Nanobody design against the bacterial toxin RelE

This site on RelE, the toxin of a bacterial addiction module, posed a mixed chemical problem. Glutamates along a helix lay beside aromatic side chains, an exposed strand edge and basic loops, so a binder had to accommodate charge, nonpolar surface and backbone hydrogen bonding within a small area.

Target sequence: MKRMQTVAETPTFARQVEKLLDEESKQELIEFLAENPLAGDEIPETGGVRKLRFAVPGRGKRGGARVIYYYLDDEIPLYALLIYPKNAKTDLTSDEKKAVRKLVRQLKEERKARK

Starting nanobody: QVQLVESGGGSVQAGGSLRLSCAASGNISSLYGMGWFRQAPGKEREGVAALSFSTGRTYYADSVKGRFTVSLDNAKNTVYLQMNSLKPEDTALYYCAATGWFFYSLRRIEDFFDYWGQGTQVTVSA

Computed backbone of the complex, before any changes:
């Protein structure tokens, strides 16, 4: 059976995406990530976190989004971590990087504990 | 930093064919897709066809489906638009454009295309 990757949302992502995307656009983003888990560029020093710019039709660049997610392999979900408007900031804040690195460490340890 | 150069426009009778080319140069590793837009006199510019580099998917305006084909030659960094069964309504200035945004639809995404060619005229006579 051919499967799309399971996508899990963090509480932070869930709150942010509700503010930025209507339901149709959110659905398209989640489906895109599920079909294309490797599409985003890896962010250095984050242990495998990726970023991509997602065009939201009809909203112009103000409505476009930067999506931050973590994908390791098919054995755990792809984690949608953060989403924000492209013009709001260029890089993750220090607090955001710290939180992301902590989550990634936890996911990698849980992955190693499985056989 | 990305330059796009179109070629292949011209005049043709209805029912004929043309192939447009768009060569990309510069920082092309930053591009996530390329496509074609057109603007007829007195009308707004509209998306015609686009190709996503990350998925390989192609997108077409309803008015050109089945007649136009967009394709990529990676070795030459060139995107083509093969236009068959041309109609007078296809007469327009055709622009190649490129984007650093992922997209899933051709509708109303013009603002996300940052790089544009100068345009090449296509004229289809009855």
């Amino acid at each position: 059976m051919k499967r799309m990757q399971t996508v899990a949302e963090t509480p932070t992502f869930a709150r942010q995406v509700e503010k930025l995307l209507d339901e149709e656009s959110k659905q398209e983003l989640i489906e895109f990530l599920a079909e294309n888990p490797l599409a985003g560029d890896e962010i250095p020093e984050t242990g495998g976190v990726r970023k991509l710019r997602f065009a939201v039709p009809g909203r112009g660049k103000r409505g476009g989004a930067r999506v931050i997610y973590y994908y390791l392999d098919d054995e755990i979900p792809l984690y949608a971590l953060l989403i924000y408007p492209k013009n709001a900031k260029t890089d993750l804040t220090s607090d955001e990087k710290k939180a992301v690195r902590k989550l990634v460490r936890q996911l990698k340890e849980e992955r190693k504990a499985r056989k | 930093q990305v330059q796009l150069v179109e070629s292949g426009g011209g005049s043709v009778q209805a029912g004929g064919s043309l192939r447009l080319s768009c060569a990309a140069s510069g920082n092309i590793s930053s591009l996530y897709g390329m496509g074609w837009f057109r603007q007829a006199p007195g009308k707004e510019r509209e998306g015609v066809a686009a190709l996503s580099f990350s998925t390989g998917r192609t997108y077409y305006a309803d008015s050109v489906k089945g007649r136009f084909t967009v394709s990529l030659d990676n070795a030459k960094n060139t995107v083509y638009l093969q236009m068959n069964s041309l109609k007078p309504e296809d007469t327009a200035l055709y622009y190649c454009a490129a984007t650093g945004w992922f997209f899933y639809s051709l509708r109303r995404i013009e603002d996300f295309f940052d790089y544009w060619g100068q345009g090449t005229q296509v004229t289809v006579s009855a």

All structures were computed, as was every verdict on whether binding rose, fell or held; nothing was measured. Numbering is sequential along each chain and follows no antibody scheme. Substitutions always refer to the binder, and each design was compared with the baseline, the best design up to that point.

1. F112I replaced a CDR3 ring that rested against target A55, V56 and G64. The design was predicted to bind far more loosely, and the starting sequence remained the baseline. No reliable complex emerged; branched isoleucine probably covered this stretch of small residues less well than a flat ring.

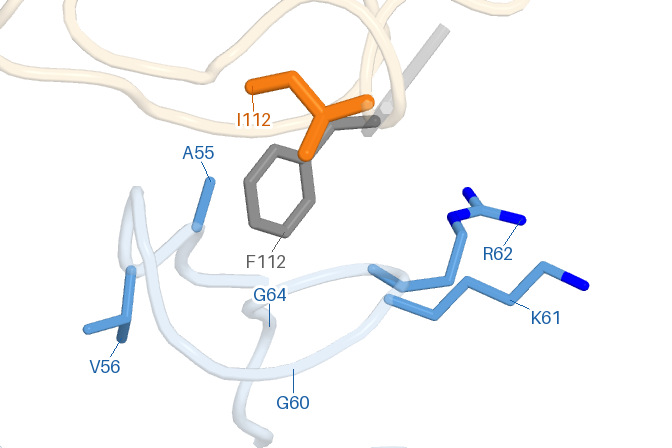
F112I near target A55, V56 and G64, with the old side chain gray, the new one orange and target residues blue. Each close-up shows one of several predicted models, with close polar atoms joined by dashes; the discussion ignores those that don't recur across predictions.

2. S54P+R108L changed a CDR2 serine that grazed target F32 and a CDR3 arginine that brushed target P57 and G58. The predicted hold on the target was much weaker, and the baseline stood. The binding mode became uncertain. Such light contacts explained little, although proline may have distorted CDR2.

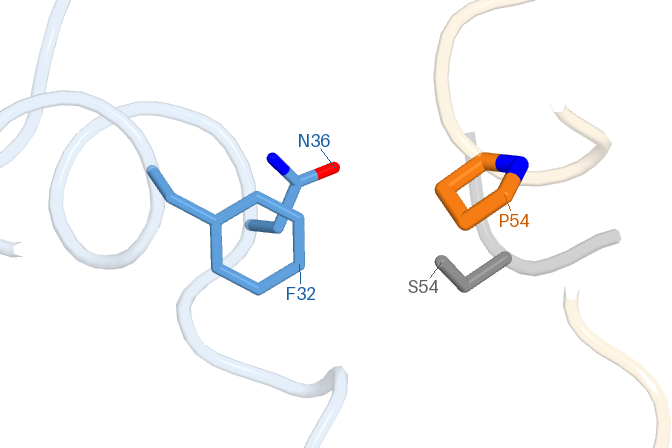
S54P beside target F32 and N36.

3. F102D altered a CDR3 residue that lay against target F32, A39 and L52 and formed backbone hydrogen bonds with target R53 and A55. It strengthened predicted binding greatly and became the baseline. Aspartate kept the backbone bonds and the F32 and L52 contacts but lost A39, while binder T55 gained contact with target N36. These contacts did not readily explain so large a gain.

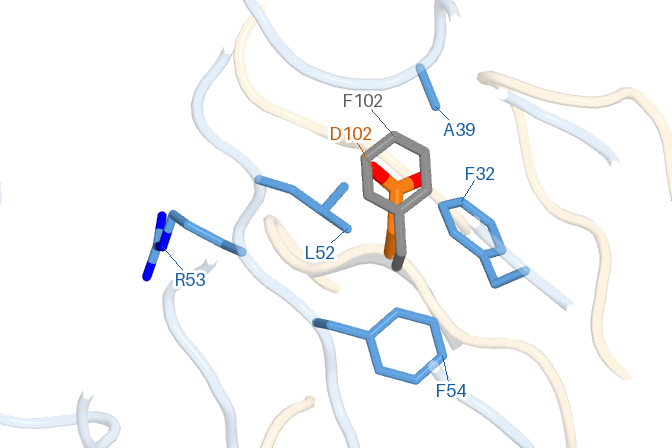
F102D among target F32, A39, L52, R53 and F54.

4. T55G removed the CDR2 side chain that now touched target F32 and N36. It was expected to weaken the complex severely and was dropped. The nanobody could not be placed reliably, perhaps because this background depended on the threonine's contacts or on a stiffer loop.

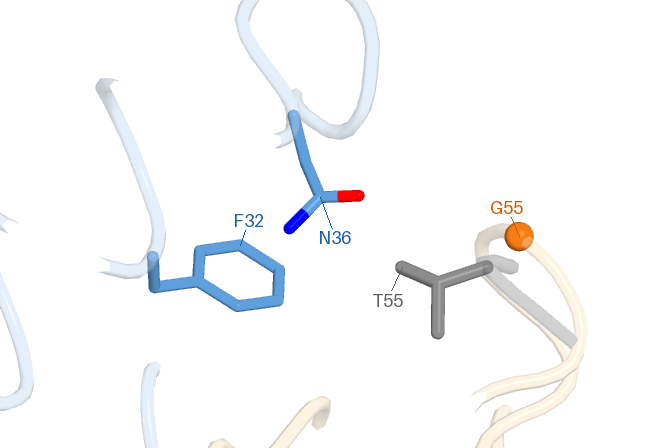
T55G, overlaid on the earlier pose, with target F32 and N36.

5. G100D+R107I changed two CDR3 residues. G100 skimmed target R53, while R107 contacted target E24 and P57, formed salt bridges with E24 and E28, and hydrogen-bonded to S25. Predicted affinity fell far below the baseline, which was retained. No dependable pose was found. Losing a cation beside the acidic helix was a plausible cause, as was crowding at the glycine.

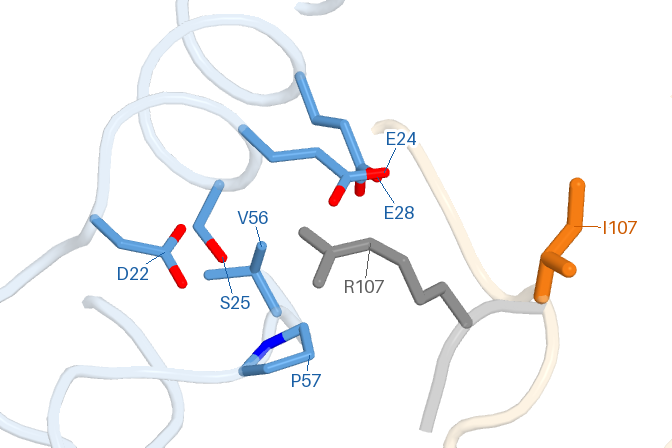
R107I, overlaid on the earlier pose, near target E24, S25, E28 and P57.

6. Y104R replaced a CDR3 tyrosine that lay across target E28, E31, F32, E35 and F54 and hydrogen-bonded to E35. The prediction was a large impairment, so tyrosine stayed. Arginine formed salt bridges with target E31 and E35 and kept F32 and F54, and binder W101 gained target A65. However, binder R57 lost its bridge to E35, S105 its hydrogen bond to E28, and R107 its packing against E24. In this background, the new ion pairs apparently came at their neighbors' expense.

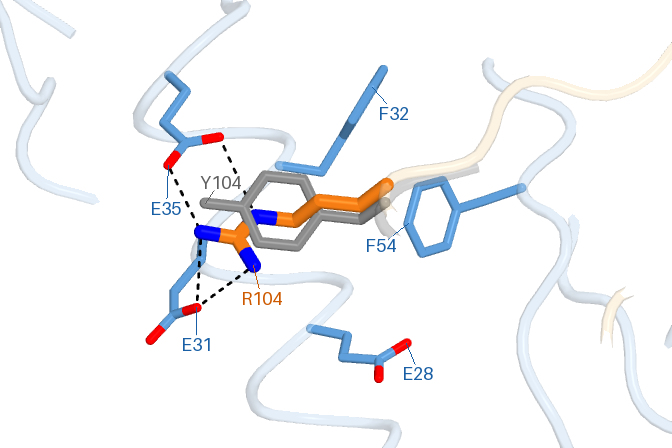
Y104R against target E28, E31, F32, E35 and F54.

7. G100Q+F103Y enlarged two CDR3 residues with only marginal contacts, G100 with target R53 and F103 with target F32, F54 and A55. The design was modelled as binding far more loosely and was set aside. Its placement was unresolved; either the glutamine or the added hydroxyl may have lacked room.

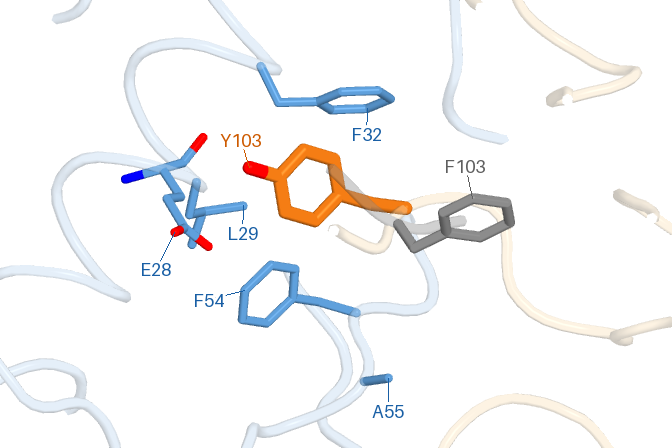
F103Y near target F32, F54 and A55.

8. F103D changed that same lightly contacting phenylalanine alone. The computed grip on the target was much weaker, leaving the baseline unchanged. No credible complex formed, suggesting that the ring mattered more than its contacts implied, possibly by supporting the CDR3 fold.

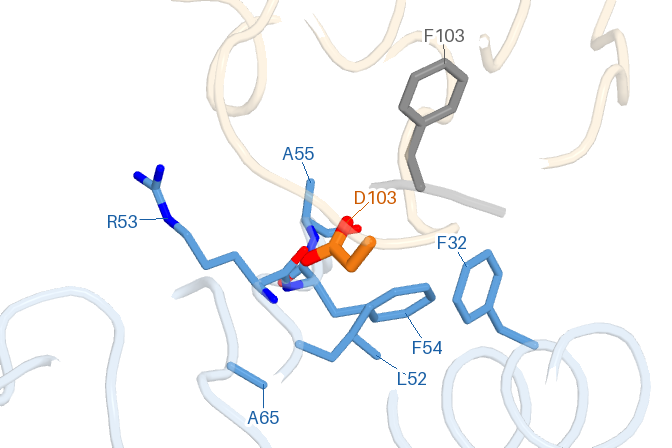
F103D, overlaid on the earlier pose, near target F32, F54 and A55.

9. T55S+F103W+Y104P altered the threonine against target F32 and N36, the phenylalanine skirting target F32, F54 and A55, and the tyrosine spanning the acidic helix. Together they weakened predicted binding sharply and were discarded. The pose was unreliable. Proline could have bent CDR3 as well as removing the tyrosine's contacts, but its effect was not isolated.

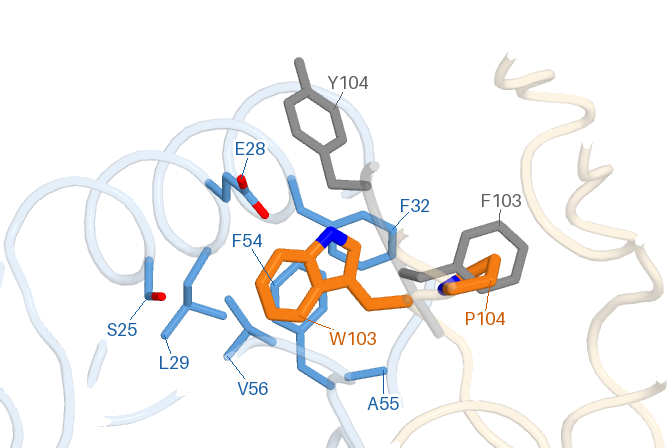
Y104P and F103W, overlaid on the earlier pose, near target E28, F32, F54 and A55.

10. T55G+D102F+Y104R changed the threonine against target F32 and N36, the aspartate paired with the target strand, and the tyrosine hydrogen-bonded to target E35. The combination was expected to strengthen the complex and became the baseline. F102 kept the backbone bonds and contacted target F32, A39, L52 and F54. R104 bridged to target E31 and E35 while lying against E28, F32 and F54, and G55 only grazed target K2 and N36. Binder S54 gained packing with target F32 and a hydrogen bond to N36, while binder Y32 lost its bond to target D41. Since T55G and Y104R had each fared badly alone, their effects appeared to depend on each other or on the restored ring.

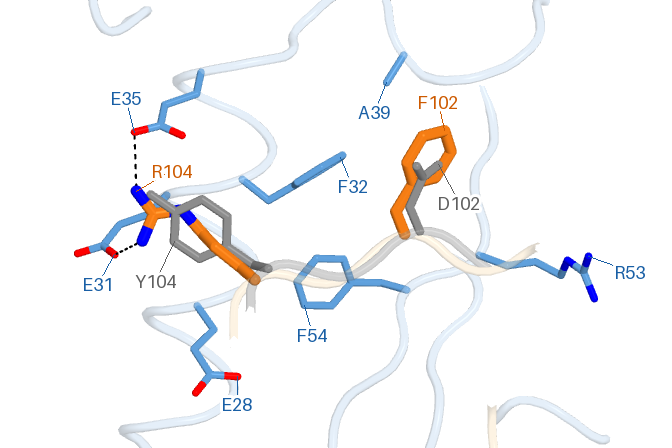
Y104R and D102F with target E31, F32, E35, A39 and F54.

11. F103Y+S105T+F112W enlarged three CDR3 residues. F103 lightly met target F32, F54 and A55, S105 hydrogen-bonded to target E28, and F112 covered target A55, G63 and G64. Computed affinity decreased steeply, and the baseline held. No trustworthy arrangement emerged; added bulk at any of the three could have disturbed the fit.

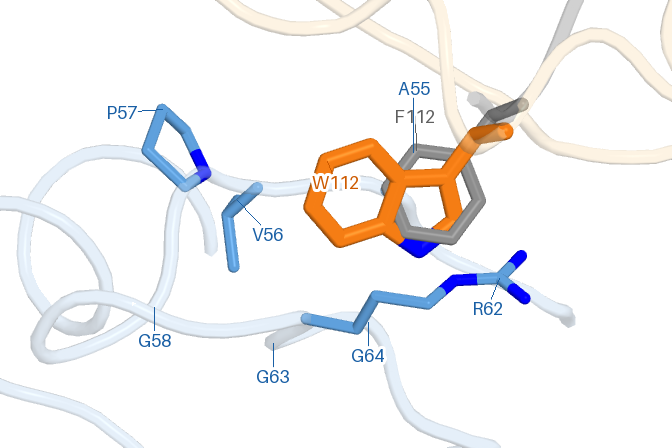
F112W near target A55, V56, G63 and G64.

12. F102D+I109L changed the ring against target F32, A39, L52 and F54 and a CDR3 isoleucine against target A55. A major impairment was predicted, and neither substitution was kept. The docking became uncertain. Aspartate had helped in design 3, so either the new background needed the ring or leucine fitted poorly.

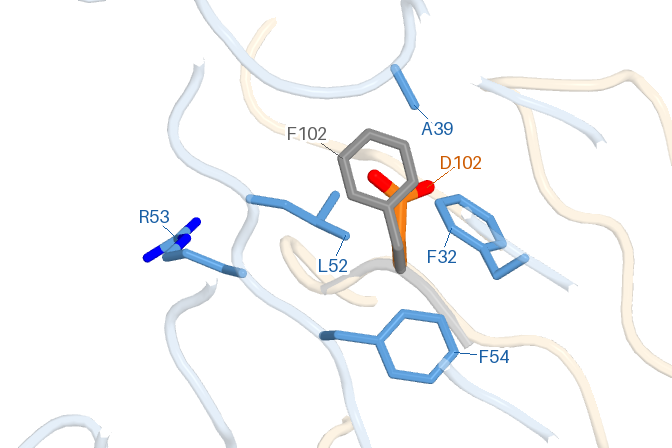
F102D near target F32, A39, L52 and F54.

13. S54L+F102E+R104F replaced the serine that touched target F32 and bonded to N36, the ring beside the target strand, and the arginine bridging target E31 and E35. Much looser binding was predicted, and the baseline remained. No stable placement was obtained, plausibly because the design removed salt bridges and added negative charge near an acidic helix.

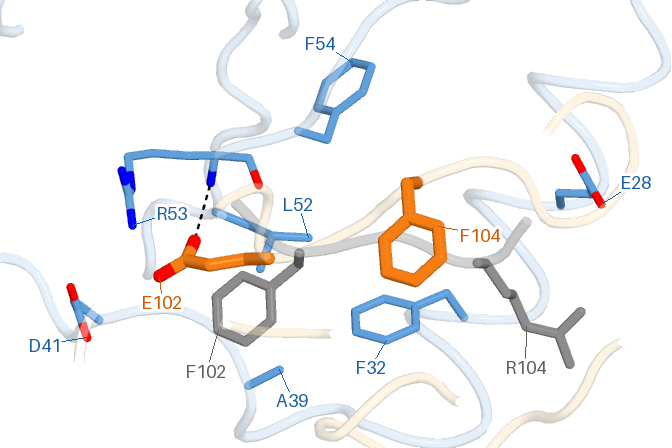
F102E and R104F near target E28, F32, A39, L52 and F54.

14. W101R+R108L changed two CDR3 residues. W101 lay against target R53, F54, A55, G64 and K86, while R108 touched target P57 and hydrogen-bonded to the backbone of G60. The modelled hold was far weaker, and the pair was rejected. The complex was poorly defined. Arginine between target R53 and K86 would probably have been repelled, although R108L had also featured in the large loss of design 2.

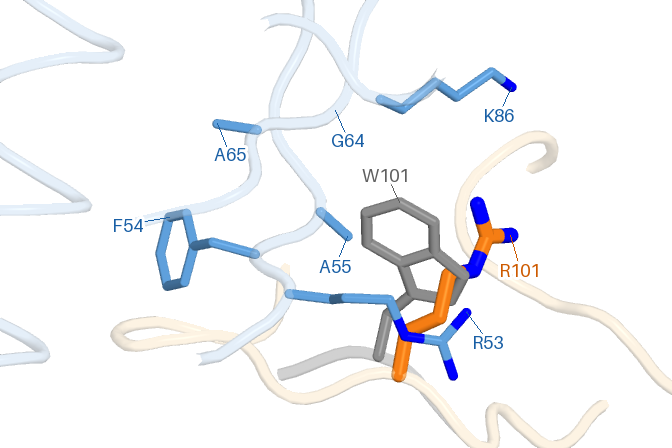
W101R, overlaid on the earlier pose, among target R53, F54, A55, G64 and K86.

15. S105R+D111E changed the serine hydrogen-bonded to target E28 and a CDR3 aspartate with no persistent target contact. The pair strengthened predicted binding and became the baseline. R105 formed a salt bridge with target E28, hydrogen-bonded to S25 and lay against P57, while E111 just reached target G63. Binder R107 lost its packing with E24 and bond to S25, and binder S54 lost its bond to N36. The new ion pair was the likelier source of the gain, though neither substitution was tested alone.

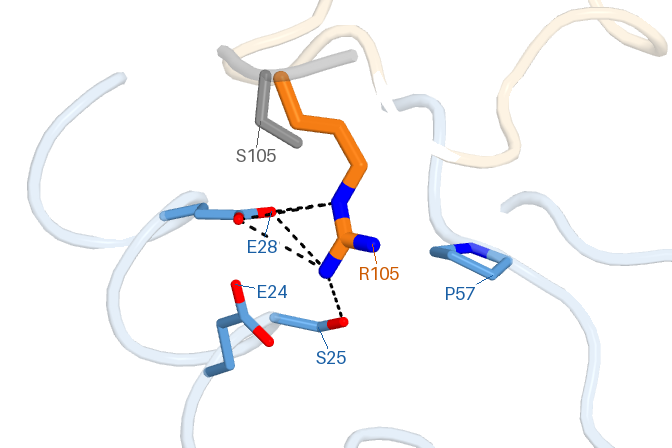
S105R with target E24, S25, E28 and P57.

16. R57S+F102S shortened a CDR2 arginine that bridged to target E35 while sitting near the like-charged K2, and the ring against target F32, A39 and L52. This was expected to weaken the complex, and the baseline was kept. S57 made no lasting contact, while S102 retained the backbone bonds, F32 and L52 but lost A39. Binder Y32 regained its bond to target D41, and binder S54 met target N36. Those gains apparently did not offset the lost salt bridge and smaller nonpolar surface.

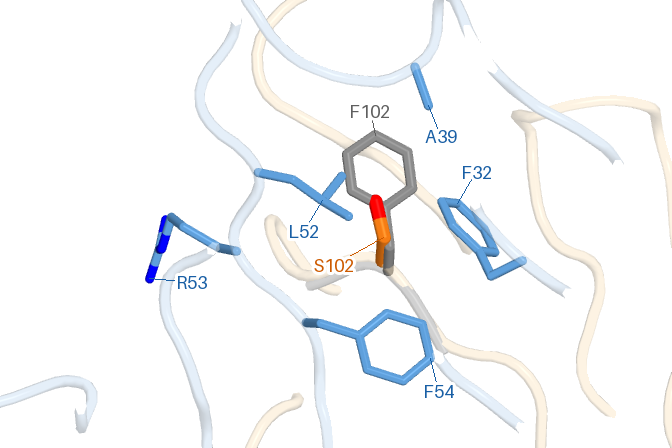
F102S among target F32, A39, L52, R53 and F54.

Design 15 was the best overall, carrying T55G+Y104R+S105R+D111E relative to the start. It had a confidently modelled interface and was predicted to bind far better than the starting nanobody.

Final sequence: QVQLVESGGGSVQAGGSLRLSCAASGNISSLYGMGWFRQAPGKEREGVAALSFSGGRTYYADSVKGRFTVSLDNAKNTVYLQMNSLKPEDTALYYCAATGWFFRRLRRIEEFFDYWGQGTQVTVSA

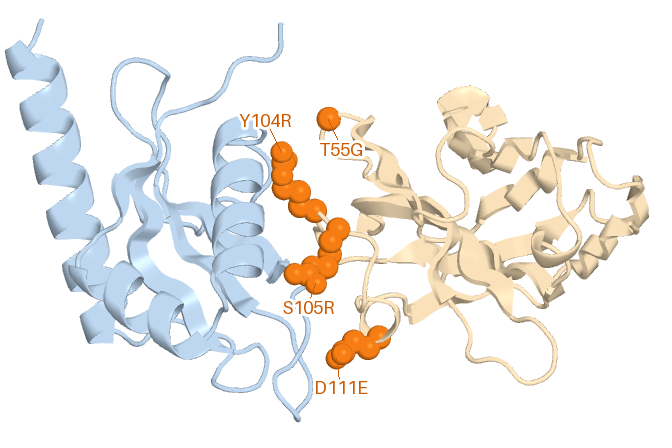
The final complex, with the target pale blue, the binder pale orange and side chains that differ from the start as orange spheres.

The predictions favored a CDR3 that paired its backbone with the target strand, through binder G100 to target R53 and binder position 102 to target R53 and A55. The bonds at 102 survived with phenylalanine, aspartate or serine, and the preferred side chain seemed to depend on context; the best design used phenylalanine against target F32, A39 and L52. Nonpolar cover came from binder W101 across target R53 to A55, and from binder I109 and F112 around target A55. The acidic helix favored arginines, with binder R57 facing target E35, R104 facing E31 and E35, and R105 facing E28, although R104 was favorable only alongside other substitutions.

The predictions argued against isoleucine at binder position 112 and aspartate at 103. Less certainly, because these changes came in combinations, they disfavored enlarging G100, any other change to F103, proline in the contacting loops, a cation at 101, and removing the arginines at 57, 107 or 108. Results for single substitutions were a poor guide to combinations, particularly at binder positions 55, 102 and 104.